# Side-chain substitutions in a minibinder against an archaeal nucleotidyltransferase

The target is a nucleotidyltransferase from Archaea.

Target sequence: MGKTVLTGGVFDILHPGHVKLLKKGKKLAGRGGKLIVVIARDETVIGRRGRRPVFNERYRKMLVENLKPVDEAVLGYKDVDKGLRKILERFKPDIILFGYDQNELRGKVGKIVKELNLKCRLIKAPRYKFTYGYSSSDVKRMVQASLR

Starting binder sequence: SEEHEVEVELEGGVKLRATITIGFEPGSPNFRLTARFERLDGGPPPEELTLTSDSEEELDDVADEIADAAQEARTIEELLAAARRIIERARRRQ

All structures and outcomes described here were computed, and none was measured.

## E2→L/E3→D

Both substitutions lay in the first strand of the starting design, which served as the parent. Binder E2 formed a salt bridge with target K20 and packed against F130, while binder E3 made a backbone hydrogen bond with target K129.

The mutant was predicted to bind more weakly and was discarded. L2 lay against target K20, Y128 and F130, and D3 kept the backbone bond. Aspartate's poor fit to strands may have mattered, as may the exchange at position 2, but the effects could not be separated.

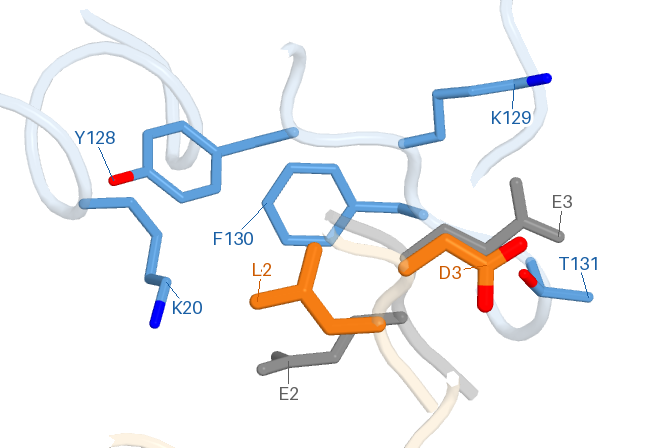
E2→L/E3→D beside target K20, Y128, K129 and F130, with old side chains in gray, new ones in orange and target residues in blue. Throughout, dashed lines are the polar contacts of just the one model drawn; the description keeps to bonds found in a majority of the models.

## H4→M/E5→P

Further along the strand, binder H4 rested on target P126 and Y128. Binder E5 bonded through its backbone to target R127 and formed a salt bridge with K129.

A large predicted loss followed, and the parent was kept. The mutant could not be placed reliably on the target. Proline was the likelier cause, since it lacks the amide hydrogen used in strand pairing, although methionine may have contributed.

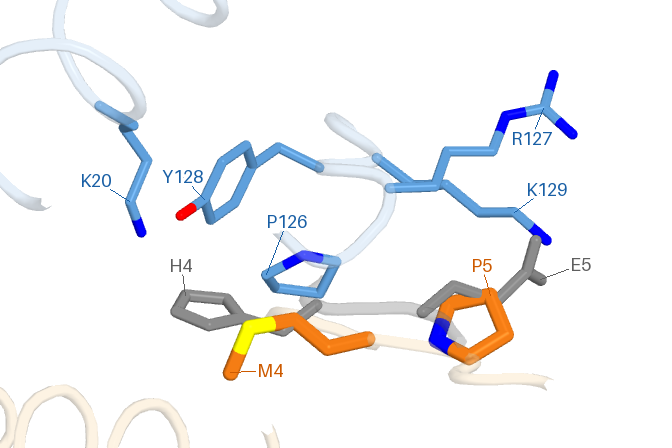
H4→M/E5→P with target P126, R127, Y128 and K129.

## D60→N/D61→E

In the binder's first helix, D60 formed salt bridges with target K20 and K27. Its neighbor D61 both packed against K27 and paired with its charge.

Predicted binding weakened, so neither substitution was retained. Neutral N60 offered only a hydrogen bond to target K20, and E61 scarcely reached K27. Poorer charge pairing with these lysines was a plausible cause, though neither position could be singled out.

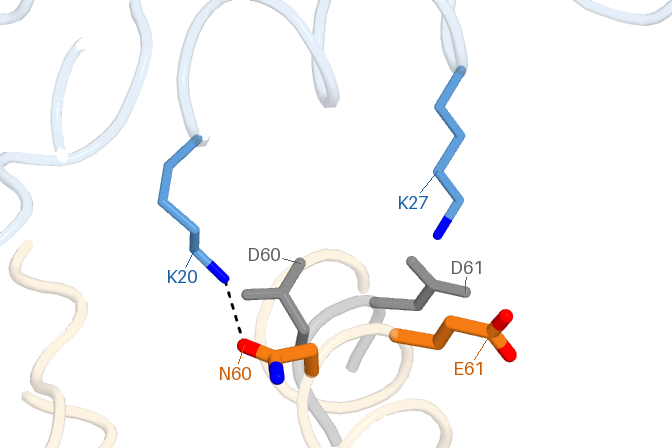
D60→N/D61→E near target K20 and K27.

## E3→W/D61→K

This mutant altered both the strand and the helix, replacing binder E3, with its backbone bond to target K129, and binder D61, the salt-bridge partner of target K27.

It was predicted to bind much more weakly and was dropped. No dependable bound structure emerged. K61 would have brought a positive charge toward a target lysine, which suggested repulsion, but the bulky tryptophan could also have interfered.

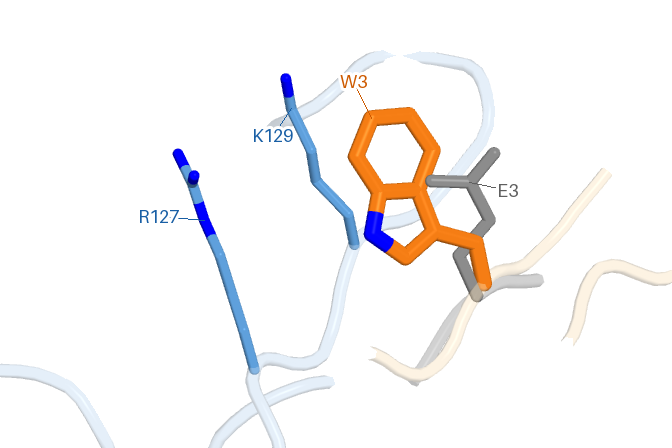
The E3→W substitution beside target R127 and K129.

## D64→E/Q71→N

On the binder helix, D64 hydrogen-bonded to target Y128. Binder Q71 lay against target K124 and hydrogen-bonded to its backbone.

The pair gave a predicted gain and was carried forward as the new parent. E64 kept the bond to target Y128, packed against Y128 and K24, and added a salt bridge with K24. N71 preserved the bond to the K124 backbone but no longer packed there, and binder V6 now touched target P126. Glutamate's extra methylene probably brought its charge within reach of K24, although N71 may have shared in the gain.

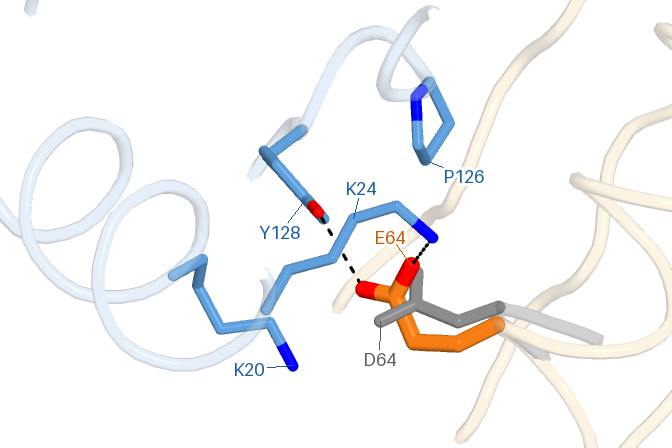
D64→E among target K20, K24, P126 and Y128.

## E3→W

Tryptophan was now introduced alone at binder position 3, where glutamate made its backbone bond to target K129.

The result was a predicted loss, and E3 stayed. W3 maintained that bond and added packing against target K129 and F130, so the contacts did not explain the decline. Removing an acid near a lysine may have cost more than the ring supplied. The milder outcome than for E3→W/D61→K suggested that K61 had done additional harm, though the parents differed.

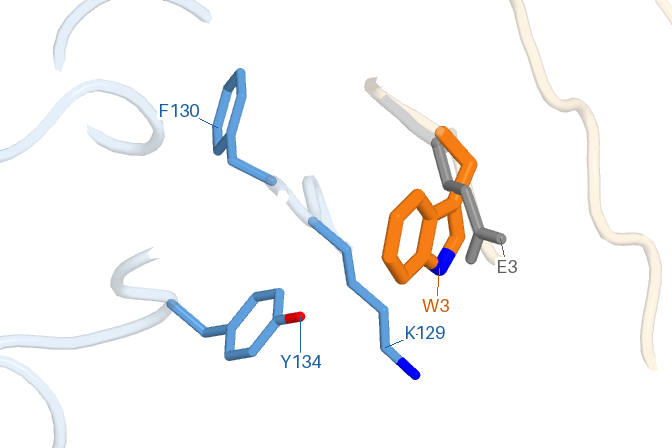
E3→W with target K129, F130 and Y134.

## H4→F

Histidine at binder position 4, in the first strand, packed against target P126 and Y128.

With phenylalanine there, the binder was predicted to bind more tightly, and this mutant became the parent. F4 touched the same target residues. Proline and tyrosine both pack well against aromatic rings, and the less polar phenyl ring probably suited them better than imidazole, which is costlier to remove from water.

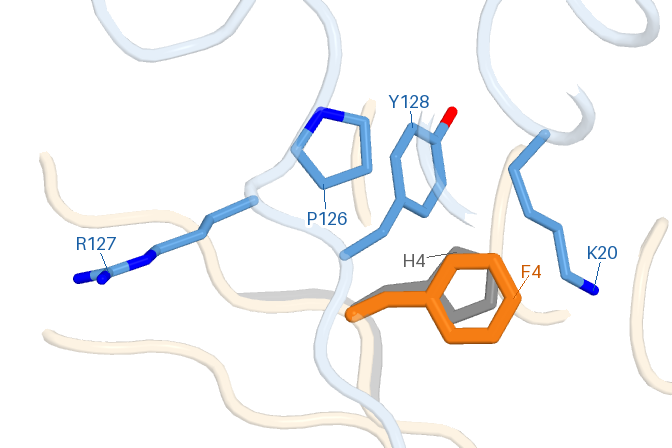
H4→F beside target P126, R127 and Y128.

## F4→M/N71→D

In the parent, binder F4 sat on target P126 and Y128, while binder N71 hydrogen-bonded to the backbone of target K124.

Predicted binding fell sharply, and the mutant was set aside. M4 still touched P126 and Y128, D71 made only glancing contact with K124, and binder E3 gained a salt bridge with target K129. Methionine lacks a flat, rigid face, and aspartate lacks asparagine's hydrogen-bond donor. Either deficiency could have outweighed the new salt bridge.

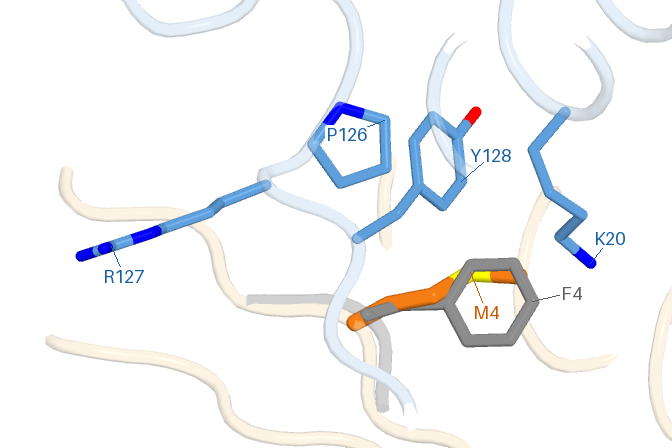
F4→M near target P126, R127 and Y128.

## E5→P

Proline alone replaced binder E5, which paired with the backbone of target R127 and with the charge of K129.

This mutant was predicted to bind far more weakly and was not kept. Its position on the target was uncertain. Proline was thus sufficient for a large loss, probably because it disrupted strand pairing as well as removing the acid.

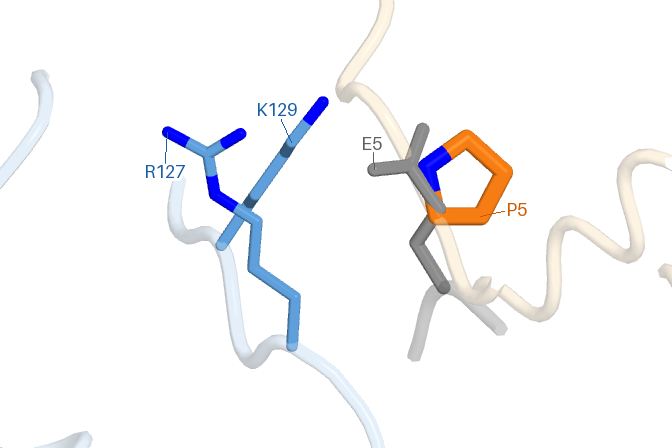
E5→P laid onto the parent's pose, with target R127 and K129.

## I20→T/G43→E

Binder I20 lay in the second strand and binder G43 in a loop. Neither made sustained contact with the target.

Tighter binding was predicted, and both substitutions passed into the parent. T20 and E43 also lacked lasting target contacts, leaving the gain unexplained at the interface. An effect on the binder's fold, or added negative charge facing a basic surface from a distance, was possible.

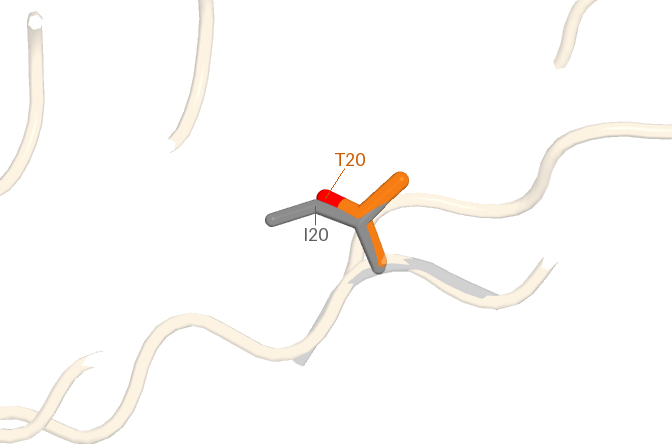
I20→T, with no target residue close enough to be drawn.

## E5→R

This substitution reversed the charge of binder E5, the strand residue that bonded to the backbone of target R127 and formed a salt bridge with K129.

The mutant was predicted to bind more weakly, so glutamate remained. R5 preserved the backbone bond but lost the salt bridge and placed its positive charge near target R127. Strand pairing survived, making electrostatics the likely cause.

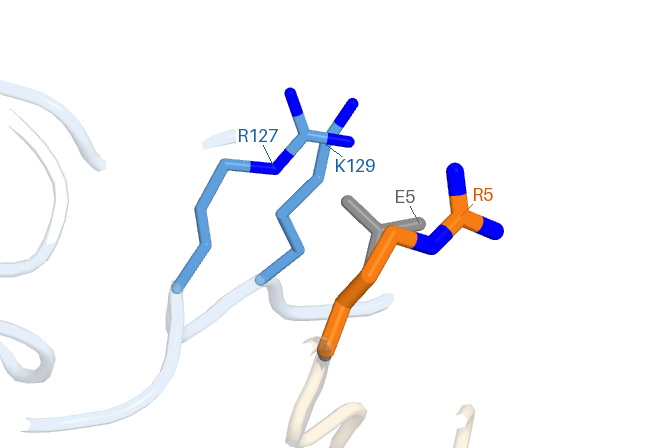
E5→R beside target R127 and K129.

## E2→K/E57→D

Binder E2 paired with target K20 and packed against F130. Binder E57, in the helix, formed a salt bridge with target K27 in this parent.

Together the substitutions produced a predicted loss and were discarded. K2 still lay against F130 but stood close to the like charge of K20, while D57 had no persistent target contact. Repulsion at one site and shorter reach at the other were both reasonable explanations.

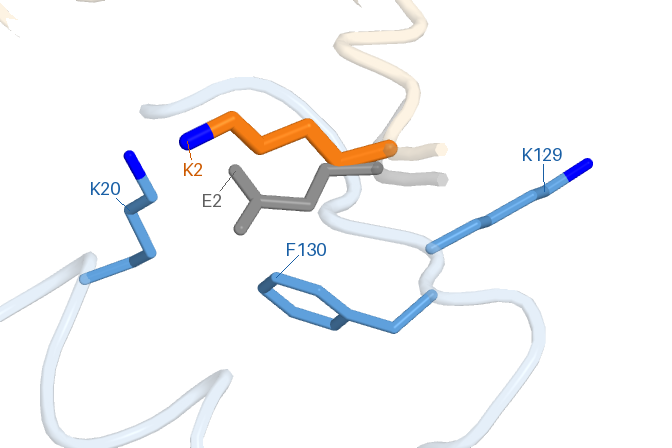
E2→K with target K20, K129 and F130.

## E5→D/E64→Y

Binder E5 engaged the backbone of target R127 and the charge of K129. Binder E64 packed against target K24 and Y128, forming a salt bridge with the former and a hydrogen bond with the latter.

The predicted loss was large, and the parent stood. D5 kept both interactions and also packed against R127. Y64 touched target K20, K24 and P126 and bonded to the K20 backbone, while binder E2 took over packing and hydrogen bonding at Y128. The missing salt bridge with K24 was a likely cost, although aspartate may also have destabilized the strand.

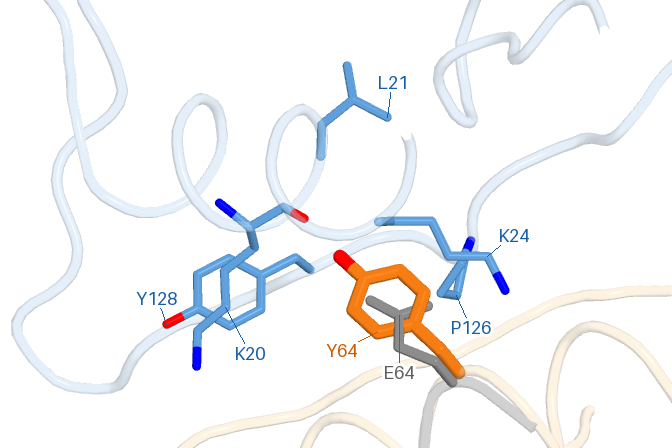
E64→Y among target K20, L21, K24, P126 and Y128.

## E2→Y

Tyrosine replaced binder E2, which formed a salt bridge with target K20 and rested on F130.

Predicted binding was essentially unchanged, and the parent was retained. Y2 packed against both K20 and F130, and binder E5 gained packing on target K129. These contacts apparently compensated for the charge pair. The loss with E2→L/E3→D therefore probably involved more than the missing salt bridge.

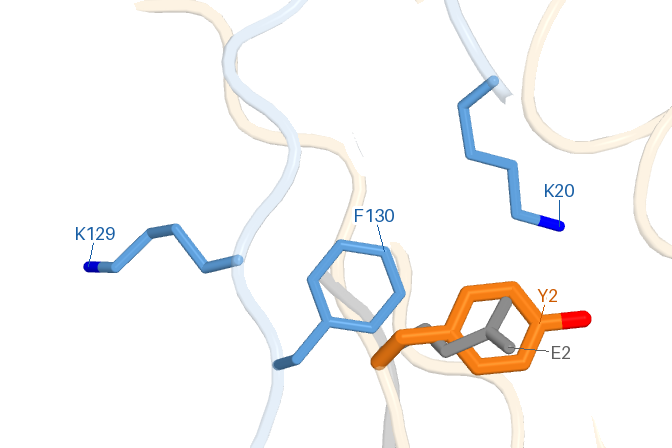
E2→Y beside target K20, K129 and F130.

## V6→W

Binder V6, a small, branched residue in the first strand, packed against target P126.

Its replacement was predicted to weaken binding greatly and was not adopted. W6 still touched P126, but binder E57 lost its salt bridge with target K27, and binder E64 no longer packed against target K24. These changes along the helix suggested that the large indole had shifted the way the binder sat.

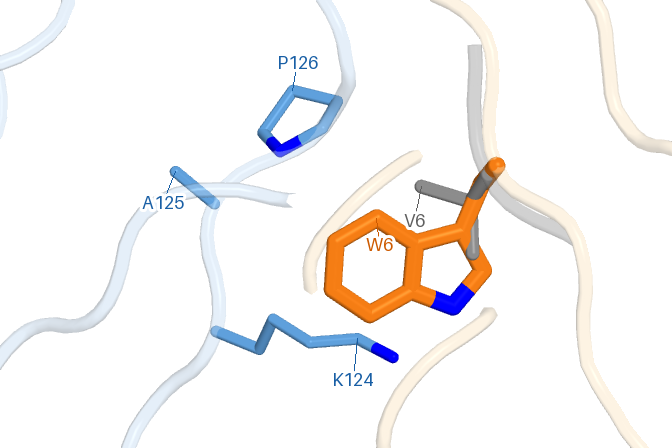
V6→W near target K124, A125 and P126.

## D61→W

Binder D61 lay against target K27 and formed a salt bridge with it from the helix.

The mutant was predicted to bind about as tightly as the parent, which was kept. W61 spread across target K23, K24 and K27, while the salt bridges from binder positions 57 and 61 to K27 disappeared. Lysines have long hydrocarbon stems, and packing against these probably offset the lost charge pairs.

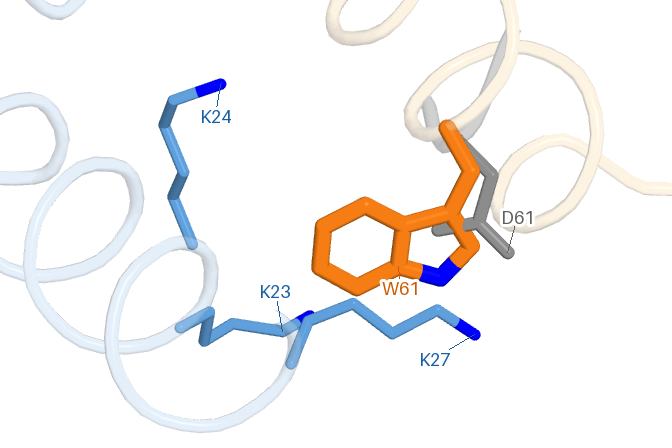
D61→W with target K23, K24 and K27.

## D61→Y/E64→Q

Both helix acids formed salt bridges, binder D61 with target K27 and binder E64 with target K24. Each packed against its lysine, and E64 also packed against and hydrogen-bonded to target Y128.

Much weaker binding was predicted, and the mutant was dropped. Y61 touched only K27, and binder E57 lost its bridge to that lysine. Q64 retained glutamate's packing and hydrogen bond but not its salt bridge. Since position 61 had tolerated tryptophan, suspicion fell on the neutral Q64, although tyrosine's narrower contact may also have contributed.

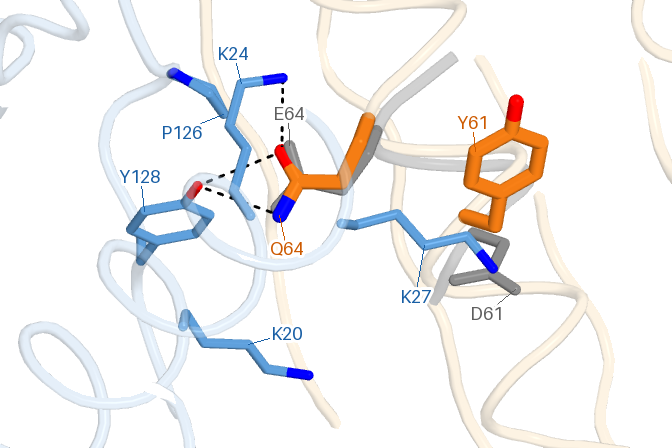
D61→Y/E64→Q among target K20, K24, K27 and Y128.

## The resulting design

The best design carried H4→F/I20→T/G43→E/D64→E/Q71→N. It was predicted to bind far more tightly than the starting design, with a confidently modelled interface.

Final binder sequence: SEEFEVEVELEGGVKLRATTTIGFEPGSPNFRLTARFERLDGEPPPEELTLTSDSEEELDDVAEEIADAANEARTIEELLAAARRIIERARRRQ

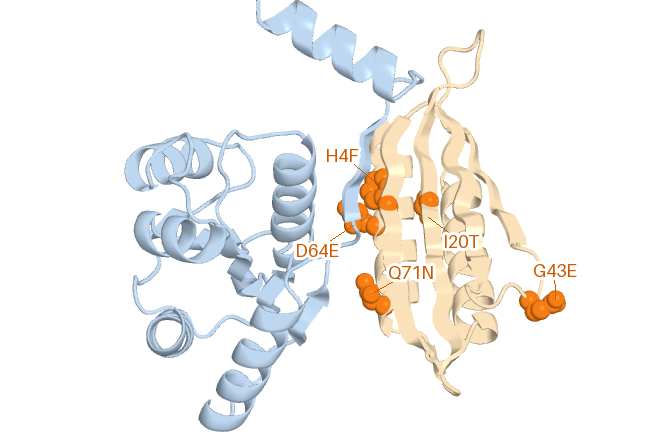
The whole final complex, with the target pale blue, the binder pale orange and side chains that differ from the start as orange spheres.

## What the target asks of a binder

The predictions favored an unbroken first strand, with binder S1, E3 and E5 pairing through their backbones with target T131, K129 and R127. Target P126 and Y128 were best served by phenylalanine at binder position 4, with compact V6 and A67 also resting on P126. Glutamate was preferred at binder positions 3 and 5, near target K129.

On the binder helix, the predictions favored acids facing the target's basic residues: E57 and D61 at K27, D60 at K20, E64 and D68 at K24, and E72 at R121. Binder E64 appeared especially useful because it also bonded to target Y128, and amide side chains at binder position 71 could bond to the K124 backbone. These helix preferences came from paired substitutions or modelled contacts alone, so they were less certain. Tyrosine at binder position 2 and tryptophan at 61 could each replace an acid, without predicted gain.

The features to avoid were proline at binder position 5, tryptophan at 3 or 6, positive charges near the target's lysines and arginines, and probably a neutral residue at 64.